Engineer: Any binder to this helix-turn-helix transcriptional regulator has to displace water from a surface that mixes greasy, polar and charged groups, and offer something better in return. We have a nanobody to work with.

The target sequence: MTIKERLVKFAKSKERSVRAFEREAGLTIGYVNTIRVSVQPDKLQRIASRYPDLNTEWLMTGVGPMTRGGSVKTSTATNKAETPNVFTAPLLPLAAQGGTLNDFVVSIKVAECERVVTPIRDVDFVMTVTGDSMAPDYPNGAQVLIKKVDEKAFIEWGRVYVLDTCNGSVIKEVRKGDDDDSVQCYSLNPDPKYQPFAVRFADIYGMYRVLMCMSLK

The starting nanobody: QVQLQESGGGLVQAGGSLRLSCAASGRTSSIDVTGWFRKAPGKEREFVAAILAGTGSTYYADSVKGRFAFSRDNAKNTVYLQMNSLKPEDTAVYYCVAFVLQGVVRGVPLFSPYWGQGTQVTVSS

Backbone model:
């Protein structure tokens, strides 16, 4: 099923024609028919604001239910001006890790995220470790608590970071690159198949310091 | 392993007080942070209070500041939540959580959370 087809299915579940759906969500007439491979963040925000029970992960990826247990009206999902809860943080969905984290995460989806209890304050996001490149200390399924680095000059070489790259999000030990334009990324898993690689700063959309790792086991 | 046992919940009239206890057993010397969270019907789990083992610093949600007080008795491995001036919106299951430090890798602390089973607090109007 394509994104277009899922969006049409959702509109039908709300007993709306595509045209009525577009009008109610504040989209231009015919917008849905122009969708090919993605929905622009501002359009997604408009749709999610009008239909807060829509599971936007399902819309974008096809994974999970079409609607989330949406009997709870988070009446302030887009209007939470509250101080962040100092001992919870939003858990990023797995689908966010396969795309540009910066564009996806700064959208309205943060308010929809499950909140995870954290033992520290000032956590921006919780992210789930996927794969074994950082095992055994950062095993598949562990949760890392991350905070965005505001300036590249404050990178602590040899520490663990999450890099939001053009090819998706990765968790690595980050070392100084061979030149000023790149970093070297090391996996903590010693298996030889996990070789270090360079990433250019131009290909990094955001860096997040890993503050803490929580194993659920 | 750490095990947590909450007690002290119950039914109370608005304006009343309750004192919750959370007794820890097992490898309690590794507990770094202890907290209280609550879950009311139809709401997400909400932070209430936390205490840092090292400094004794306490933190409270805005909705309970000035009414709730967190304390501990290290000899008994027990933390307490004194809840005063209770309101109907304080009605919830209250959970104790302990975060246990497992190690440090590349400067990153590794923690495991341990949860109690919860204790019901009901505030009648």
């Amino acid at each position: 099923m394509t994104i277009k087809e899922r969006l049409v299915k959702f509109a039908k579940s709300k007993e709306r024609s595509v045209r009525a759906f577009e009008r109610e969500a504040g989209l231009t007439i015919g917008y849905v028919n122009t969708i090919r491979v993605s929905v622009q963040p501002d359009k997604l925000q408009r749709i999610a604001s009008r239909y807060p029970d829509l599971n936007t992960e399902w819309l974008m990826t096809g994974v999970g239910p079409m609607t989330r247990g949406g009997s709870v009206k988070t009446s302030t999902a887009t209007n939470k001006a509250e101080t962040p809860n100092v001992f919870t943080a939003p858990l990023l969905p797995l689908a966010a890790q396969g795309g540009t984290l910066n564009d996806f995460v700064v959208s309205i989806k943060v308010a929809e995220c499950e909140r995870v209890v954290t033992p520290i304050r000032d956590v921006d996001f919780v992210m789930t470790v996927t794969g074994d490149s950082m095992a055994p200390d950062y095993p598949n399924g562990a949760q890392v608590l991350i905070k965005k680095v505001d300036e590249k000059a404050f990178i602590e070489w040899g520490r663990v970071y999450v890099l939001d790259t053009c090819n998706g999000s990765v968790i690595k030990e980050v070392r100084k690159g061979d030149d000023d334009d790149s970093v070297q990324c090391y996996s903590l898993n010693p298996d030889p198949k996990y070789q270090p690689f360079a990433v250019r700063f131009a290909d990094i959309y955001g860096m997040y310091r890993v503050l803490m790792c929580m194993s659920l086991k | 392993q750490v095990q947590l046992q909450e007690s002290g919940g119950g039914l109370v009239q608005a304006g009343g007080s309750l004192r919750l206890s959370c007794a820890a057993s097992g490898r309690t010397s590794s507990i770094d942070v202890t907290g209280w969270f609550r879950k009311a019907p139809g709401k997400e789990r909400e932070f209430v209070a936390a205490i840092l083992a090292g400094t004794g610093s306490t933190y409270y949600a805005d909705s309970v500041k000035g009414r709730f007080a967190f304390s501990r008795d290290n000899a008994k491995n027990t933390v307490y939540l004194q809840m005063n001036s209770l309101k109907p919106e304080d009605t919830a299951v209250y959970y104790c959580v302990a975060f246990v430090l497992q190690g440090v890798v590349r400067g990153v602390p590794l923690f495991s959370p341990y949860w109690g089973q919860g204790t019901q607090v009901t505030v009648s109007s």

Analyst: Every effect here is computed, judged at the interface of predicted structures rather than measured. Numbering runs sequentially along each chain, with no antibody scheme. Each step is compared with the reference, the best design so far. At first that is the starting nanobody, which has no reliable predicted placement on the target.

Engineer: Would p.Phe99Glu/p.Phe111Val be a step backward for this binder?

Analyst: Yes, predicted binding worsens. Two CDR3 aromatics give way to an acid and a smaller hydrophobic group. Neither version docks convincingly, so no contacts explain the drop.

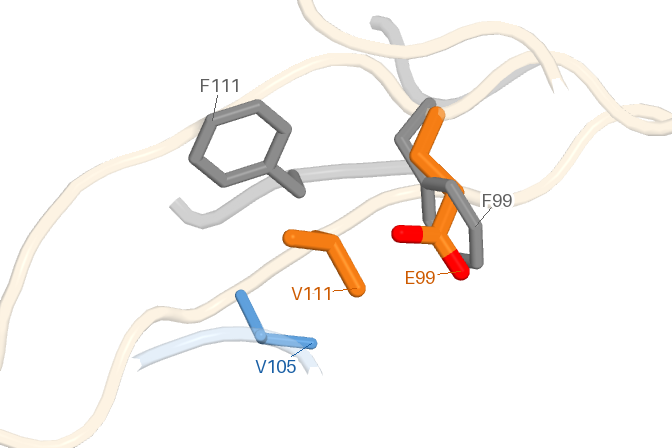
The p.Phe99Glu/p.Phe111Val changes near target Val105, with old side chains gray, new ones orange and target residues blue. Here and below, any dashes link polar atoms that lie close in one sampled model; the description keeps to bonds found in a majority of the models.

Engineer: Is p.Tyr59Ser/p.Pro109His a good idea or a bad one for binding?

Analyst: A bad one, as modelled; binding drops. CDR2 loses an aromatic ring and CDR3 a rigid proline, but the placement remains too uncertain to say why that hurts.

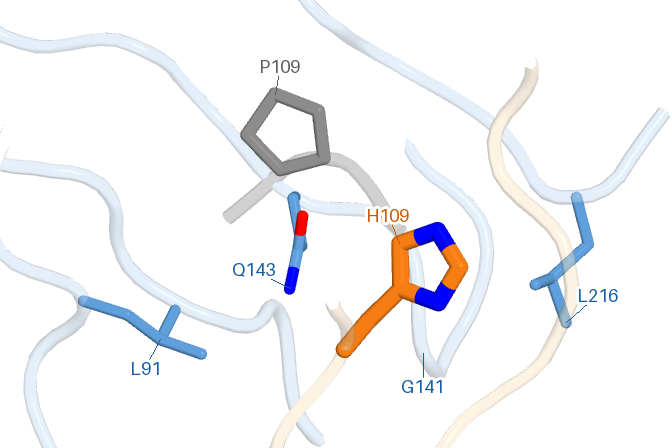
The p.Pro109His change with target Leu91, Gly141, Gln143 and Leu216.

Engineer: Does p.Ala50Asn show enhanced affinity over the reference?

Analyst: No, predicted affinity is diminished. A larger, polar side chain enters CDR2, again with no trustworthy interface to interpret. The starting design remains the reference.

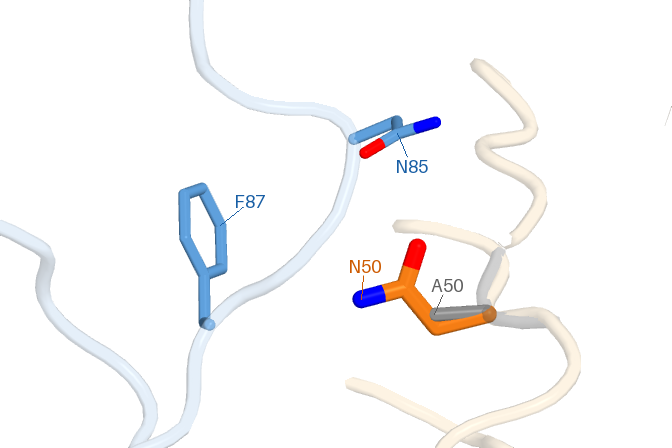
The p.Ala50Asn change with target Asn85 and Phe87.

Engineer: Quick check on p.Arg106Gly/p.Leu110Ile/p.Pro113Val: gain, loss or wash?

Analyst: A large predicted gain, and this becomes the reference. CDR3 now settles into a defined position. Its Gly106 forms a backbone hydrogen bond with target Val160, and Ile110 rests against target Tyr138 and Cys213. Binder Val113 touches target Met214 and pairs its backbone with Ser215 and Lys217.

Binder Pro109 and Phe111 also bond backbone to backbone along that target strand, suggesting that CDR3 extends a beta sheet. Valine supplies the amide hydrogen that proline lacks, both valine and isoleucine favor strands, and glycine allows tight turns. Any of these could help, but the changes arrive together, so none can be singled out.

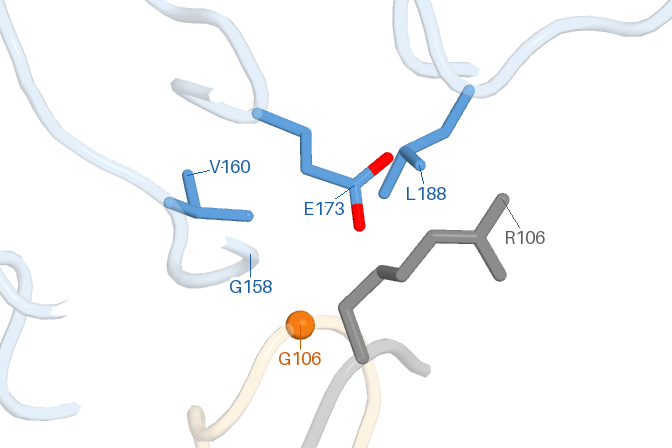
The p.Arg106Gly change with target Gly158, Val160, Glu173 and Leu188.

Engineer: If we make p.Phe99Ser/p.Pro109Asp, do we lose affinity?

Analyst: Yes, predicted affinity falls sharply, and the docking becomes uncertain. In the reference, Phe99 lies against target Pro119 and Met214, while Pro109 meets target Leu211 and Met212 and bonds to the Cys213 backbone. Serine and aspartate probably make poor partners for those greasy surfaces, though their shares of the loss are unknown.

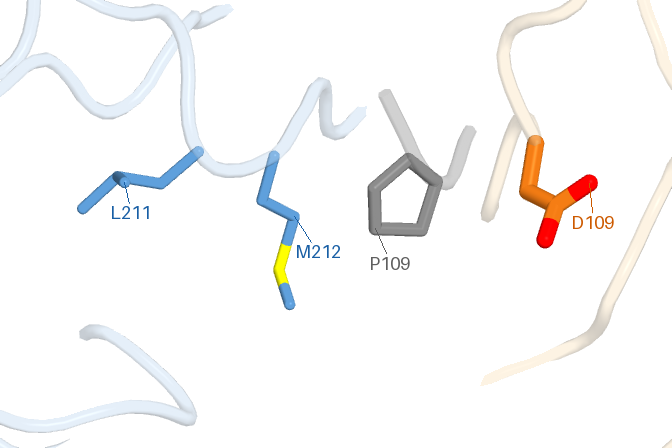
The p.Pro109Asp change with target Leu211 and Met212.

Engineer: Up, down or flat: binding after p.Tyr59Met/p.Pro109Thr/p.Val113Met?

Analyst: Far down in the prediction, with no dependable placement left. Binder Tyr59 has no consistent target contact in the reference, but Pro109 and Val113 both pair with the target strand. Their replacements could still make backbone bonds, so side-chain shape or loop geometry may be the issue.

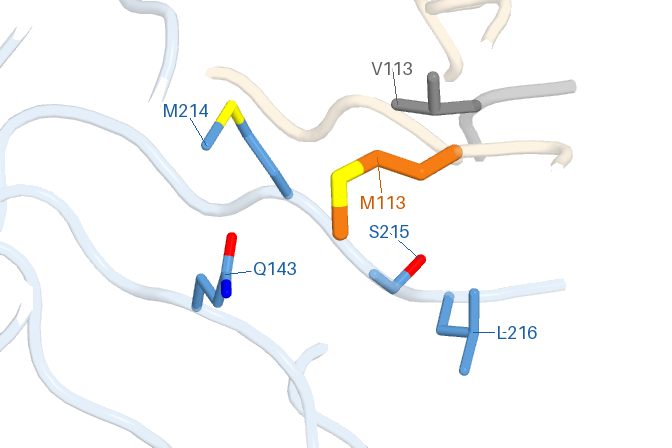
The p.Val113Met change with target Gln143, Met214, Ser215 and Leu216.

Engineer: Would p.Ser112Leu set this binder back?

Analyst: Yes, modelled binding worsens. Leucine touches target Lys217 just as serine does, but the nanobody shifts, bringing its framework Glu44 near target Glu114. The extra bulk seems to win no new partner, and the neighboring negative charges may add a cost.

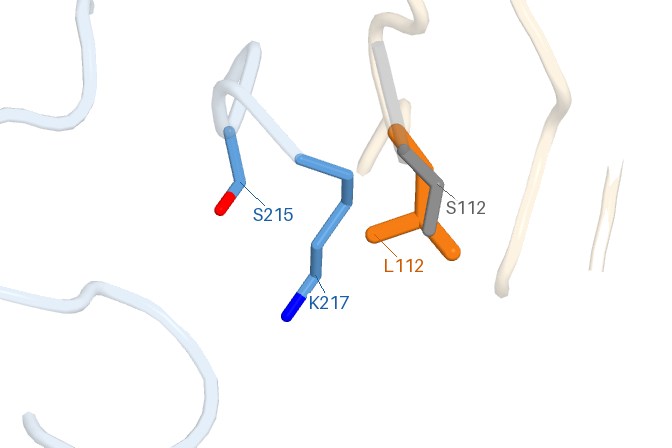
The p.Ser112Leu change with target Ser215 and Lys217.

Engineer: What about p.Leu52Tyr/p.Val105Ile/p.Phe111Arg, good idea or bad?

Analyst: Bad; predicted binding drops steeply and the defined interface is lost. In the reference, binder Leu52 has no regular partner, but Val105 sits against target Asp137 and Tyr138, its backbone bonding to the latter. Binder Phe111 covers target Met212 and pairs with Cys213 and Ser215. A charge on that methionine is a plausible culprit, though crowding from the other changes could contribute.

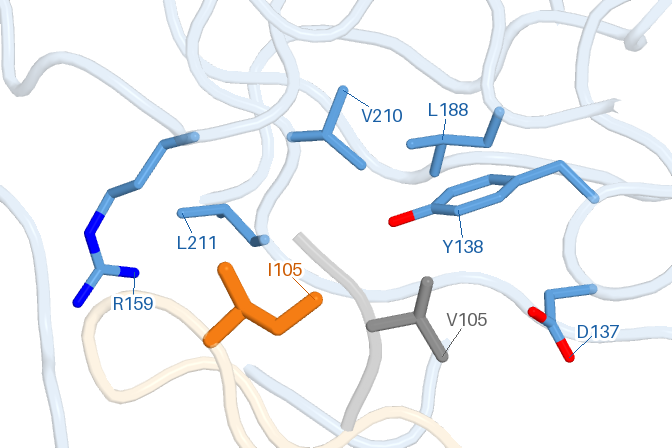
The p.Val105Ile change with target residues including Asp137, Tyr138 and Arg159.

Engineer: Does p.Phe111Leu/p.Ser112Tyr/p.Tyr114Asp improve on the reference's affinity?

Analyst: No, the computed affinity is lower. Leu111 preserves the contact with target Met212 and the backbone pairing. However, Tyr112 moves from target Lys217 to Ser215, and Asp114 loses the hold that tyrosine has on Lys217, despite its opposite charge.

The nanobody shifts, and Val113 loses its backbone bond to that lysine too. Binder Val33 and Leu52 reach target Pro119 and Phe87, respectively, but apparently do not make up for the loosened end of the strand.

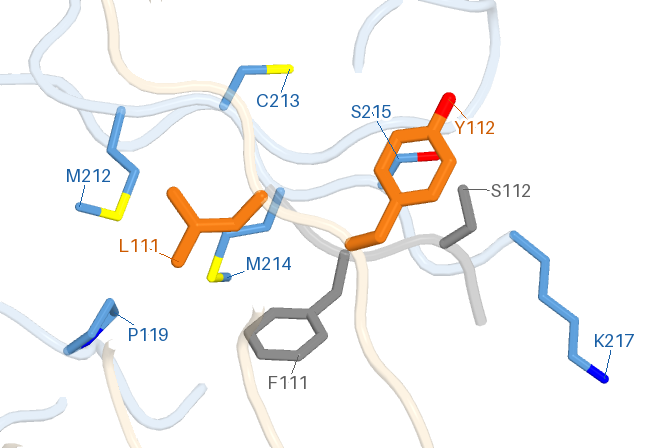
The p.Phe111Leu/p.Ser112Tyr changes with target residues including Met212, Ser215 and Lys217.

Engineer: And p.Phe99Leu: gain, loss or wash?

Analyst: A predicted gain, so it is carried into the reference. The contacts don't explain it well. Leucine only grazes target Pro119 and Met214, where phenylalanine makes fuller contact. As the nanobody shifts, framework Phe37 leaves target Val117, and binder Glu44 approaches target Glu114. Perhaps a smaller but still hydrophobic side chain lets CDR3 sit more comfortably.

Those two glutamates also approach with p.Ser112Leu, so their proximity alone cannot decide the outcome.

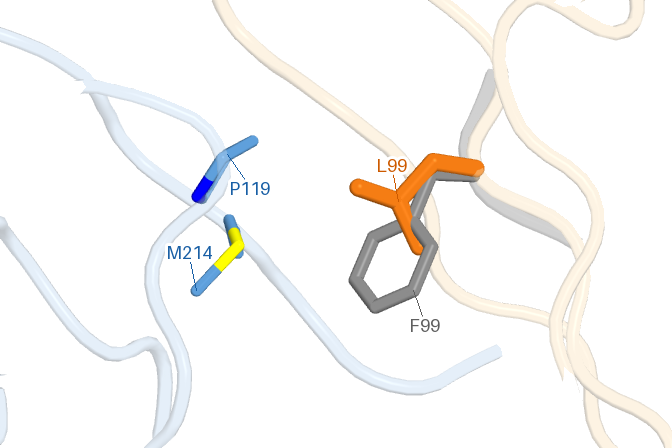
The p.Phe99Leu change with target Pro119 and Met214.

Engineer: Does p.Leu52Asp/p.Leu101Lys cost us affinity?

Analyst: No, we gain it in the prediction, and both changes join the reference. Neither position, one in CDR2 and one in CDR3, has a lasting target contact before or after. The nanobody adjusts so that Leu99 sits properly against target Met214, while Pro109 loses contact with target Met212. Charged residues may suit these positions better than unpartnered leucines, but any benefit looks indirect and cannot be assigned to either change.

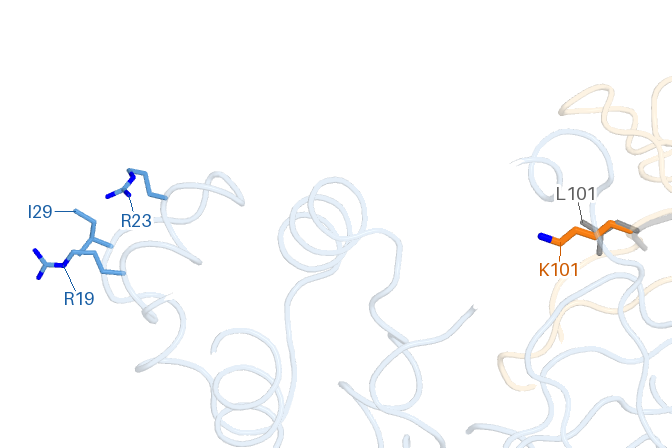
The p.Leu101Lys change with target Arg19, Arg23 and Ile29.

Engineer: Is binding up, down or flat after p.Val108Thr?

Analyst: Down, as modelled. Threonine keeps valine's contacts with target Tyr138, Val210 and Met212, and even adds hydrogen bonds to Tyr138 and the Val210 backbone. The two side chains are nearly the same shape, with a hydroxyl in place of a methyl. The likely lesson is that taking a hydroxyl out of water and into this greasy pocket costs more than its new bonds repay.

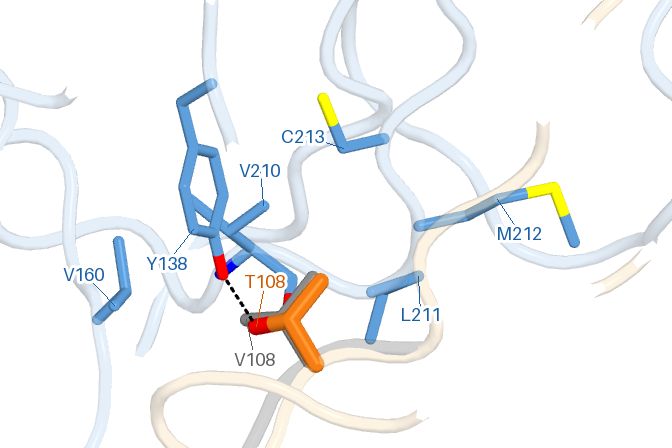
The p.Val108Thr change with target residues including Tyr138, Val210 and Met212.

Engineer: Would p.Val33His/p.Thr34Met be a step backward?

Analyst: Yes, a long one: predicted binding worsens greatly, and the docking is no longer reliable. Neither CDR1 position consistently touches the target in the reference, so lost contacts don't account for it. Larger side chains might disturb the way the nanobody supports its own loops.

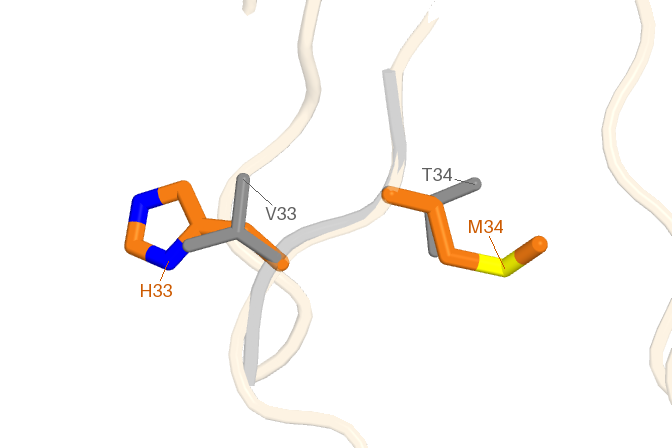
The p.Val33His/p.Thr34Met changes, with no target residue close enough to be drawn.

Engineer: Good idea or bad for binding: p.Ser112Arg/p.Tyr114Trp?

Analyst: Bad, with a large predicted drop. Arg112 still meets target Lys217, but now sets one positive side chain beside another. Trp114 fails to keep tyrosine's contact with that lysine. New contacts from binder Tyr60 to target Thr83 and binder Val113 to target Leu216 do not rescue it. Either change could be responsible, though every larger residue tried at position 112 appears in a design that fares worse.

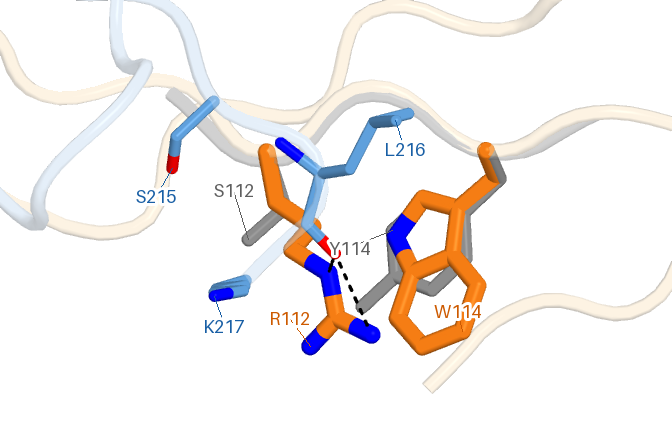
The p.Ser112Arg/p.Tyr114Trp changes with target Ser215, Leu216 and Lys217.

Engineer: Is affinity enhanced by p.Tyr114Arg?

Analyst: No, it is predicted to be greatly diminished, and this single change leaves the placement uncertain. In the reference, the tyrosine ring lies against target Lys217, a pairing that suits lysine's long carbon chain and positive tip. Arginine could repel that tip. Since aspartate and tryptophan also lose the contact in their variants, tyrosine's particular fit probably matters beyond charge.

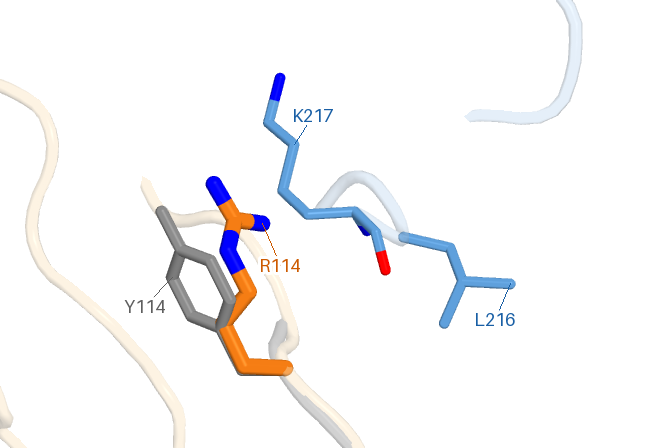
The p.Tyr114Arg change with target Leu216 and Lys217.

Engineer: Quick check on p.Ile110Pro: gain, loss or wash?

Analyst: A heavy predicted loss, with no convincing docking. In the reference, Ile110 fits against target Tyr138 and Cys213, between two binder residues that pair with the target backbone. Proline offers less reach and restricts the chain, so it probably disrupts both the packing and the strand. The same residue that sits comfortably at position 109 is poorly tolerated next door.

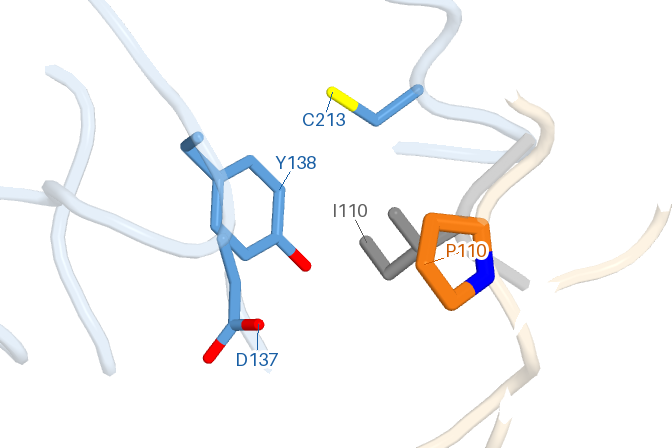
The p.Ile110Pro change with target Asp137, Tyr138 and Cys213.

Engineer: Which design comes out best overall?

Analyst: The one carrying p.Leu52Asp/p.Phe99Leu/p.Leu101Lys/p.Arg106Gly/p.Leu110Ile/p.Pro113Val. It is predicted to bind far better than the start, with a well-defined interface.

Its sequence: QVQLQESGGGLVQAGGSLRLSCAASGRTSSIDVTGWFRKAPGKEREFVAAIDAGTGSTYYADSVKGRFAFSRDNAKNTVYLQMNSLKPEDTAVYYCVALVKQGVVGGVPIFSVYWGQGTQVTVSS

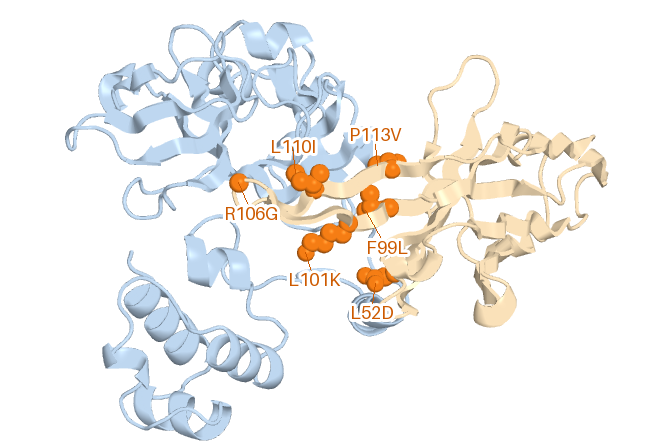
The whole final complex, target pale blue and binder pale orange, with side chains that differ from the start as orange spheres.

Engineer: So what does this target want from a binder?

Analyst: The predictions favor a CDR3 that runs as a strand alongside target Cys213 to Lys217, pairing through the backbones of binder Pro109, Phe111 and Val113. Just before that strand, binder Val105, Gly106 and Gly107 make backbone bonds to target Tyr138, Val160 and Arg159, respectively.

They favor hydrophobic side chains around those bonds: binder Val108 and Ile110 against target Tyr138 and its neighbors, Phe111 over target Met212 and Met214, and the modestly sized Leu99 against target Pro119 and Met214. Beside target Lys217, they prefer a small serine at binder position 112 and tyrosine at 114. From the framework, Phe47 covers target Val86 and Val117, and Trp115 meets target Leu216. Charges are accepted at binder positions 52 and 101, outside the steady contacts.

The modelled results argue against polar groups in the greasy contacts, even when they add hydrogen bonds, and against proline at binder position 110. They also discourage extra bulk at 112 or at the CDR1 pair 33 and 34, and positive charge beside target Lys217.